The target was phosphoheptose isomerase from Candidatus Roizmanbacteria.

Target sequence: MQLVEKQIHELGFIVKEKNDTRPWGVYFTFQINSLPAFINEFYHHLDIDTTTTSLSPKLLIIDPGHRLSWQYHNRRVNIWKVIAGEVAIPMNWTDREMPGLHYYPGEVVTIPSGMRHRLTALDTWAIIAEIWQHTDPHNLSNEEDIIRLSDDYGRAGTS

Starting minibinder sequence: MTPRERSLRLILAILYTQTYGAARERGFSESESDAIARAAFREKAESEGADADELLRELFPRQ

The two are predicted to dock like this:
């Protein structure tokens, strides 16, 4: 992991937290002052408003064949850009999970607050540049804002 | 350095690190795991049209 952290620093990002305890893989969060560099690196082609919207940048690394829980959140929009790997992302406004569309490197997916969704890495490691776009600036989203409906790793019903 | 070049270095660093770790967990030695991870690194670099030898030297400089 030291090699990965070195490359993160070469991109201009300052790591706030590294979490390698998730059953599906690893994620990094970054200090907020890294946000301009993060947007310039991954989202320079989008008109993301950094002045009036609270944003939190993250990097997700998902192990092959592993997937996040079928979940939703109430206080954030997730913006996902596929950096590497092929992923499947089922999305539905109801709790019923249907097969998801496949997404490839370079593609961006926006997941509105309340939308049920899941991320699956297919045959290779998937890397996702994630932005949390907080919907309530006076009550920012956090890990407790996750409502898990089903989970391969026994975490369903937790936040 | 272009954004694509920086992203490729991050991707290759991740690929090496995760492949090495997976090999170690399956019981391969450090040297076997390094060889497996370098092979994966090389294959990915070449598939992107990059010089794998140059990138390996850059990310794994000699002592």

None of these binders was made or assayed; all structures and effects on binding are computed predictions.

The first variant carried R6→D. In the starting design, which served as the initial baseline, R6 on the binder's first helix lay against target L11 and E41 and formed a salt bridge with the latter. The variant was predicted to bind more weakly and was set aside. It could not be placed reliably on the target, but the likely cause was charge reversal: aspartate would face E41 with a second carboxylate, on a side chain probably too short to cover L11.

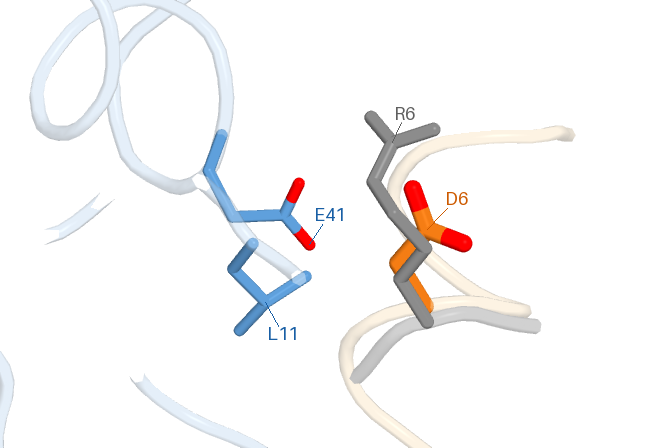
R6→D beside target L11 and E41, with the old side chain in gray, the new one in orange and target residues in blue. These views use one predicted model apiece and draw its polar contacts as dashes; the text goes by what most predictions agree on, which may be fewer bonds.

Q18→V changed a residue farther along helix 1, where glutamine rested on target I61 and W125 and hydrogen-bonded to target D63. This variant scored below the baseline, and its binding mode was uncertain. Valine is nonpolar, like the surface it would face, but it is short and branches next to the backbone, so it may have failed to reach that surface.

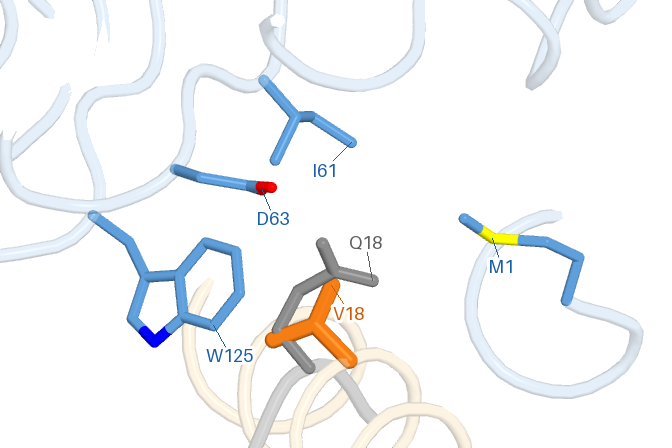
Q18→V with target M1, I61, D63 and W125.

Binder L10, in helix 1, touched target Q7 and L11 before the edit L10→E. The modelled interface deteriorated sharply, and no dependable arrangement of the two chains emerged. A carboxylate is costly to remove from water, and a site that held leucine against another leucine probably offered little in return.

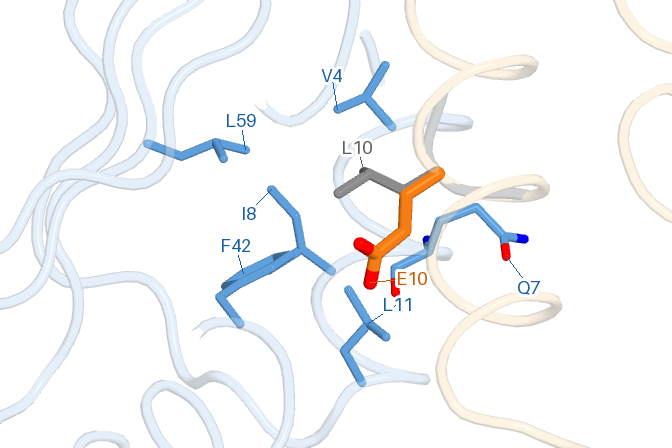
L10→E, superimposed on the baseline pose, among target V4, Q7, I8, L11, F42 and L59.

The edit L15→A shortened a helix 1 side chain that leaned on target W125. The result was a poorer predicted binder with no well-defined position on the target. Since alanine suits a helix, the loss more likely came from removing nonpolar surface beside the tryptophan ring than from disturbing the backbone.

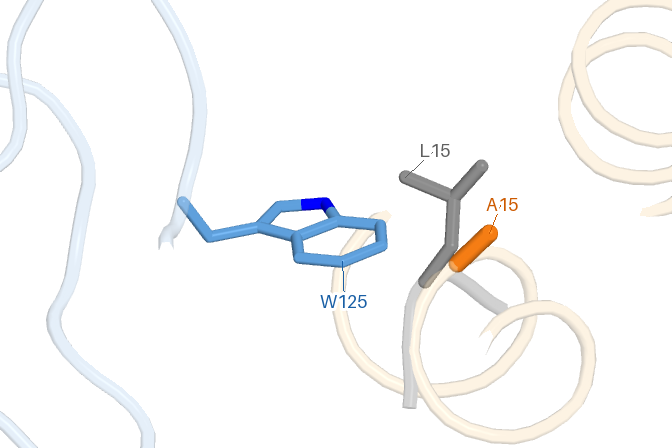
L15→A next to target W125.

In S7→N, an amide replaced the helix 1 hydroxyl that hydrogen-bonded to target E41. Predicted binding was much weaker, and the new contacts could not be established. Asparagine can also donate a hydrogen bond, so polarity alone was evidently insufficient. Its amide, held close to the backbone, may have met E41 at an awkward distance or angle.

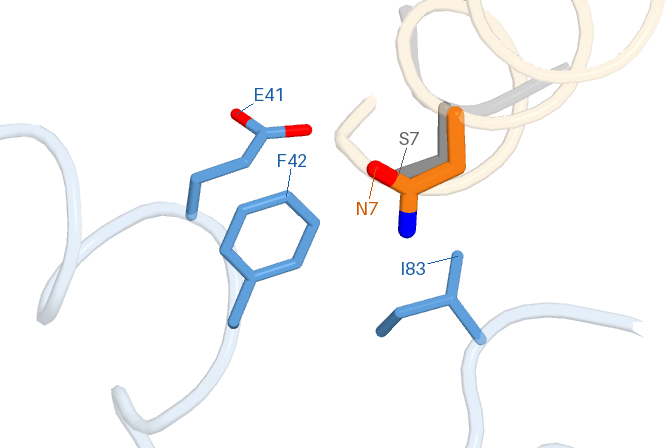
S7→N with target E41, F42 and I83.

Q18→P returned to the binder glutamine that contacted target I61, D63 and W125. The variant scored below the baseline and gave no trustworthy complex. Proline lacks a backbone NH and tends to bend a helix, and its compact ring would also be unlikely to reach as far as glutamine had.

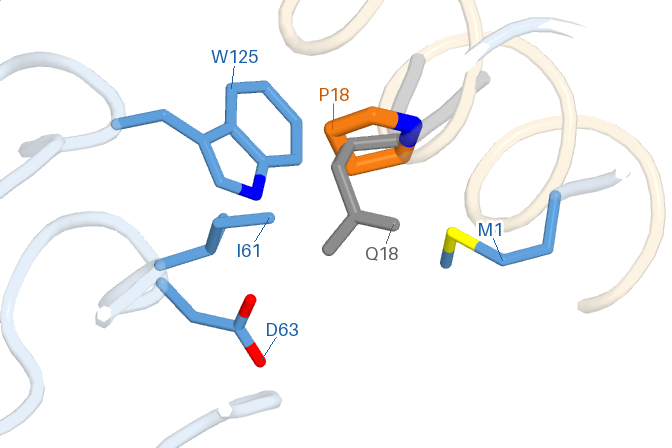
Q18→P, overlaid on the baseline pose, near target M1, I61, D63 and W125.

The next variant combined L10→H + T19→I + F60→L. In helix 1, L10 had lain against target Q7 and L11 and T19 had grazed target W125, while F60, in the binder's tail, had covered target L3. Together the edits gave a far poorer predicted binder whose placement was unresolved. A polar ring at position 10 would fit the earlier difficulty with glutamate there, but the effect could not be assigned to any one edit.

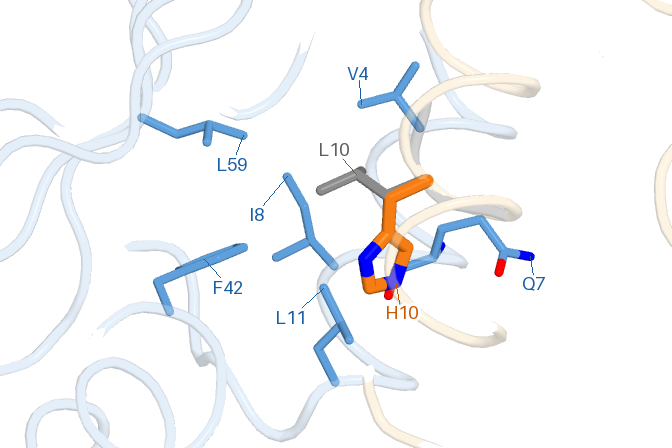
L10→H, with the variant laid onto the baseline pose, among target V4, Q7, I8, L11, F42 and L59.

R9→P + T19→A + A45→F involved residues with little direct part in the interface. Binder R9 and T19, in helix 1, only brushed target Q7 and W125 respectively, and A45, in helix 2, had no consistent contact with the target. The variant scored far below the baseline, without a credible docked structure. Proline within helix 1 or a bulky ring in helix 2 could have upset the binder's own fold, although the edits were not separated.

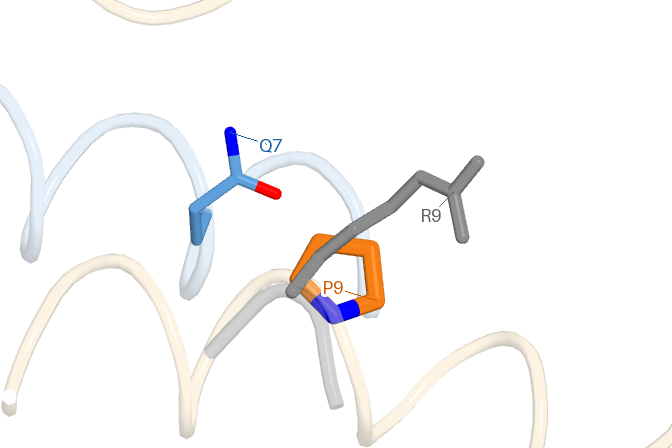
R9→P near target Q7, with the variant superimposed on the baseline pose.

With the starting design still the baseline, Q18→M exchanged the glutamine that lay on target I61 and W125 and hydrogen-bonded to D63. The variant was predicted to bind more tightly and became the new baseline. Methionine kept the contacts with I61 and W125 and gave up the hydrogen bond, which was therefore dispensable. Taken with valine and proline, this suggested that the site favored a long, flexible side chain, preferably a nonpolar one.

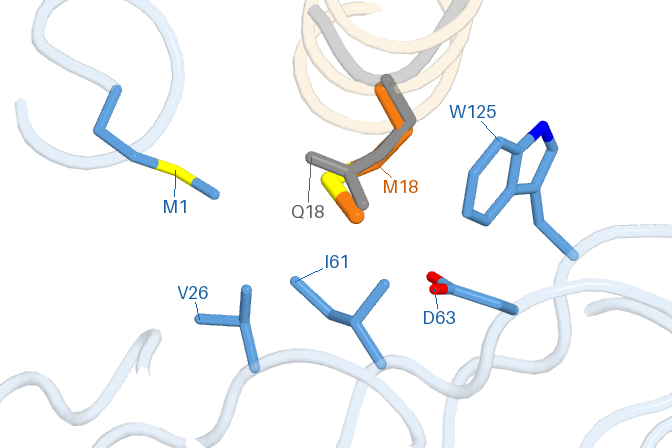
Q18→M with target M1, V26, I61, D63 and W125.

On the M18 baseline, S7→D replaced a serine that hydrogen-bonded to target E41 through both side chain and backbone. The modelled interface deteriorated greatly. The binder took up a different pose, with D7 against target V4. Repulsion between the new carboxylate and E41 was a plausible reason for the move.

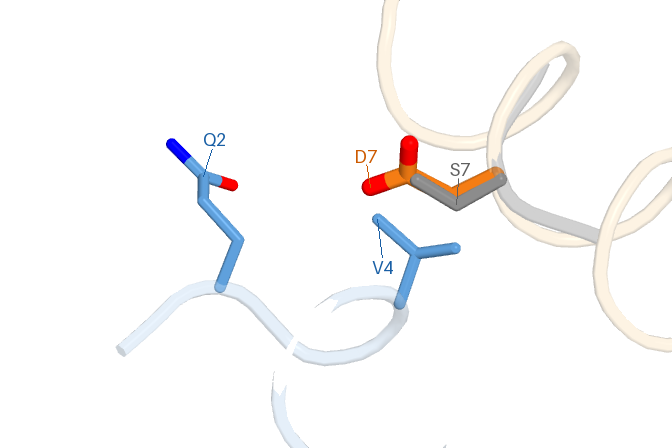
S7→D with target Q2 and V4, the previous binder laid onto the new pose.

A22→I enlarged a helix 1 residue whose methyl group sat against target W125. This variant was predicted to bind much more weakly, and it had no reliable pose. Isoleucine branches at its first side-chain carbon, and bulk so near the helix may have crowded the tryptophan. Added hydrophobic surface generally helps only where its shape fits.

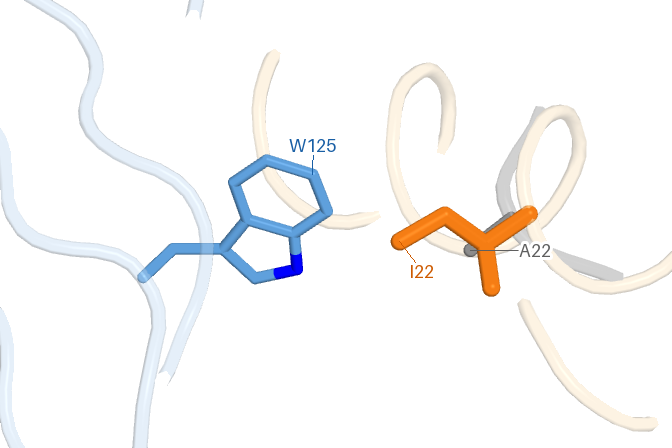
A22→I beside target W125.

Near the start of helix 1, P3→R replaced a proline that made only glancing contact with target E41. The variant scored above the baseline and took its place. R3 lay along target E41 and H44 and hydrogen-bonded to H44 and to both the side chain and backbone of target N40. Elsewhere, binder S7 lost its hydrogen bond to E41, and binder L10 lost its contact with target Q7. Arginine's reach into this polar patch apparently outweighed those losses.

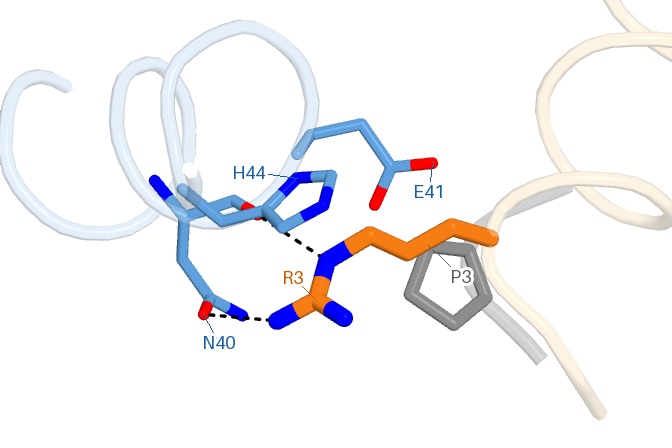
P3→R with target N40, E41 and H44.

A22→Q was made on the baseline containing R3 and M18, in which the alanine only skimmed target W125. Predicted binding was essentially unchanged, and the edit was not kept. Glutamine did settle against W125, but the fuller contact brought no clear gain. Its lack of a branch near the backbone may explain why it was tolerated where isoleucine had not been.

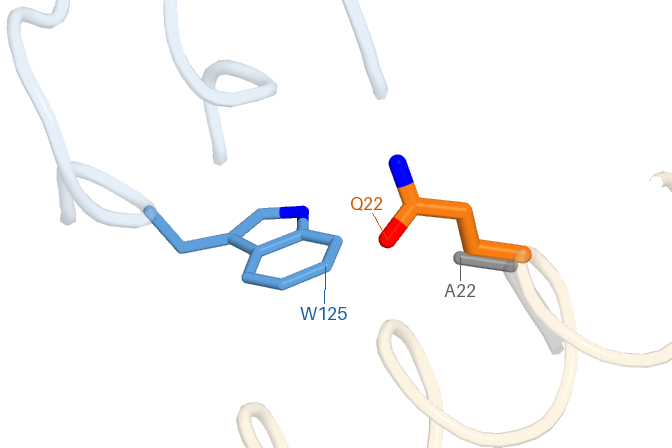
A22→Q beside target W125.

In helix 3, L59→F put an aromatic ring in place of a leucine that touched target L3. The modelled interface improved, and F59 was carried forward. The phenylalanine lay against target Q7 instead of L3. Its broad, flat face may have covered that part of the target's first helix more effectively than leucine could.

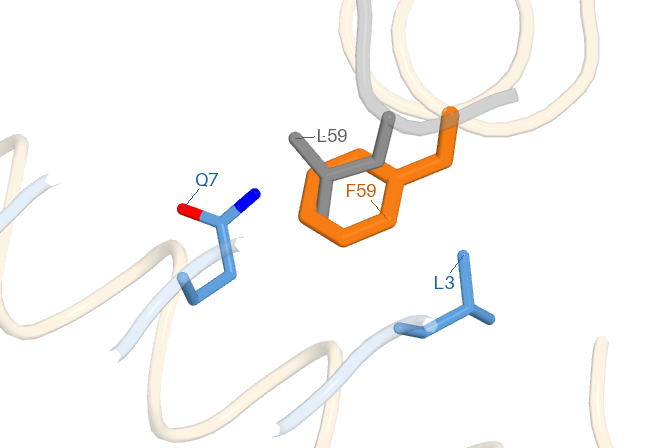
L59→F with target L3 and Q7.

F59→H then exchanged the ring resting on target Q7 for an imidazole. The variant was a poorer predicted binder, so phenylalanine stayed. Histidine contacted target L3, as leucine had, and no longer covered Q7. Aromatic character alone seemed insufficient, and the size and nonpolar surface of phenylalanine probably mattered.

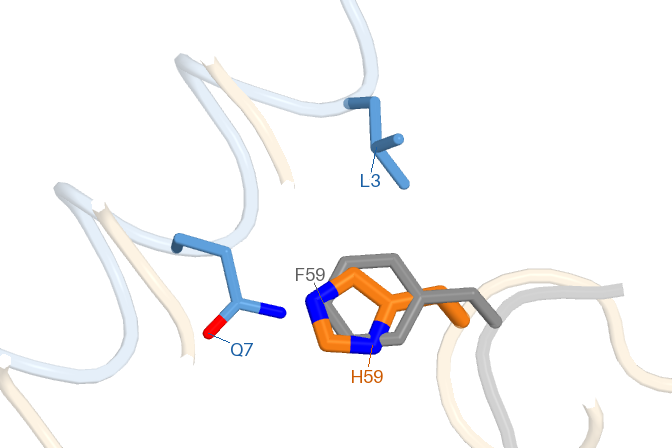
F59→H with target L3 and Q7.

G21→R added a long, charged side chain at a helix 1 position with no persistent target contact. The variant scored about level with the baseline and was not adopted. R21 made only marginal contact with target M1, D20 and V26. It probably remained largely in solvent, where a nearby aspartate offers little without a settled salt bridge.

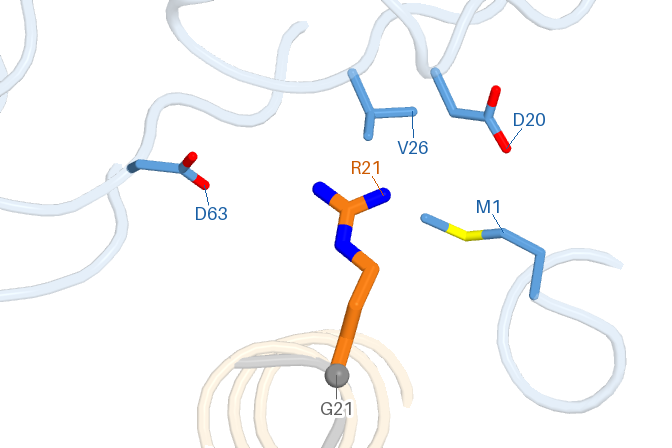
G21→R near target M1, D20, V26 and D63.

S7→Q + G21→R + A22→Q changed three positions in helix 1. In the baseline, S7 lightly touched target E41 and I83, G21 had no regular partner, and A22 just reached target W125. The combination was predicted to bind more tightly, and all three edits entered the baseline. Binder Q7 hydrogen-bonded to the side chain and backbone of target E41 and rested on target F42. R21 again only grazed target M1, D20 and V26, and Q22 lay on W125. Binder R3 gained a hydrogen bond to the E41 backbone and lost the one to the side chain of target N40.

The edits at 21 and 22 had each been neutral alone, but S7→Q was never tried by itself, so the gain belonged to the combination. Glutamine is one methylene longer than asparagine and lacks the charge of aspartate, which may explain how it engaged E41.

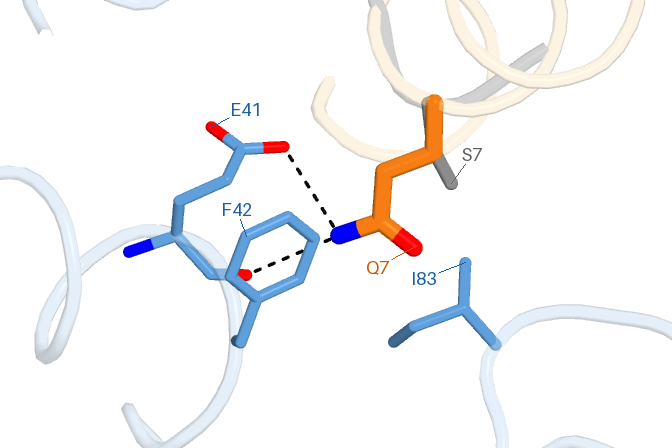
S7→Q with target E41, F42 and I83.

F59→D placed a short acidic side chain in helix 3, where phenylalanine covered target Q7. The modelled interface deteriorated, and the edit was dropped. Like histidine, aspartate contacted target L3 instead. Every other residue examined at this position thus lay on L3 and fared worse than phenylalanine, supporting the inference that a large nonpolar ring over target Q7 was useful.

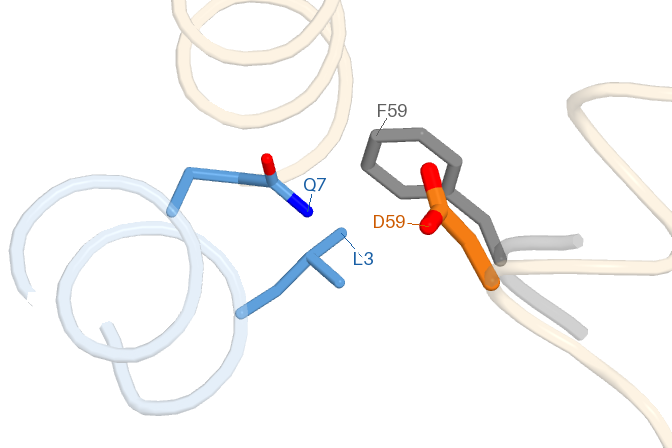
F59→D with target L3 and Q7.

I11→V removed one carbon from a helix 1 residue seated against target I83, A84 and I127. Predicted binding stayed about the same, and the baseline kept isoleucine. Valine held on to A84 and I127 but lost I83, which suggested that the I83 contact contributed little as long as the rest of the nonpolar patch was covered.

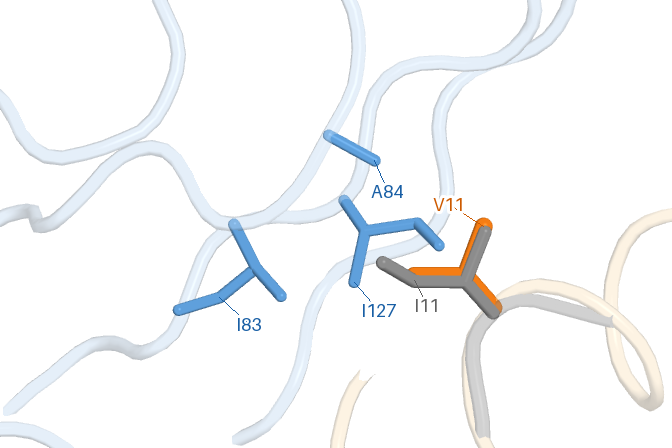
I11→V with target I83, A84 and I127.

The best design overall carried P3→R + S7→Q + Q18→M + G21→R + A22→Q + L59→F. It was a far better predicted binder than the starting design, and its interface was modelled with confidence.

Final sequence: MTRRERQLRLILAILYTMTYRQARERGFSESESDAIARAAFREKAESEGADADELLREFFPRQ

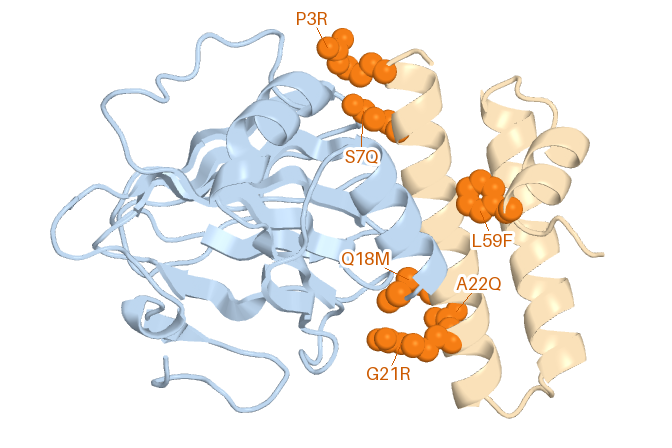
The whole final complex, with the target in pale blue, the binder in pale orange and the side chains that differ from the start as orange spheres.

Against this target, the predictions favored a binder helix with a nonpolar face and a polar end. On the nonpolar face, binder L10 met target Q7 and L11, I11 met target I83, A84 and I127, and I14 met target V4, I61 and I127. Valine served about as well at position 11. Position 18 did best with long, flexible methionine, which in the final complex reached target M1, V26, I61 and W125. Binder A13, Y16, T17 and F60 covered target M1, L3 and V4, although these positions, like I14, were never varied alone. From helix 3, a large nonpolar ring at position 59 was preferred over target Q7.

At the polar end, the predictions favored long hydrogen-bond donors around target E41: arginine at 3, also reaching target N40 and H44, arginine at 6 for the salt bridge, and glutamine at 7 as part of the best combination. Position 21 accepted glycine or arginine, and position 22 alanine or glutamine. The predictions disfavored acidic residues at binder positions 6, 7, 10 and 59, asparagine at 7, histidine at 59, alanine at 15, proline at 18, and side chains branched next to the backbone at 18 and 22, beside target W125.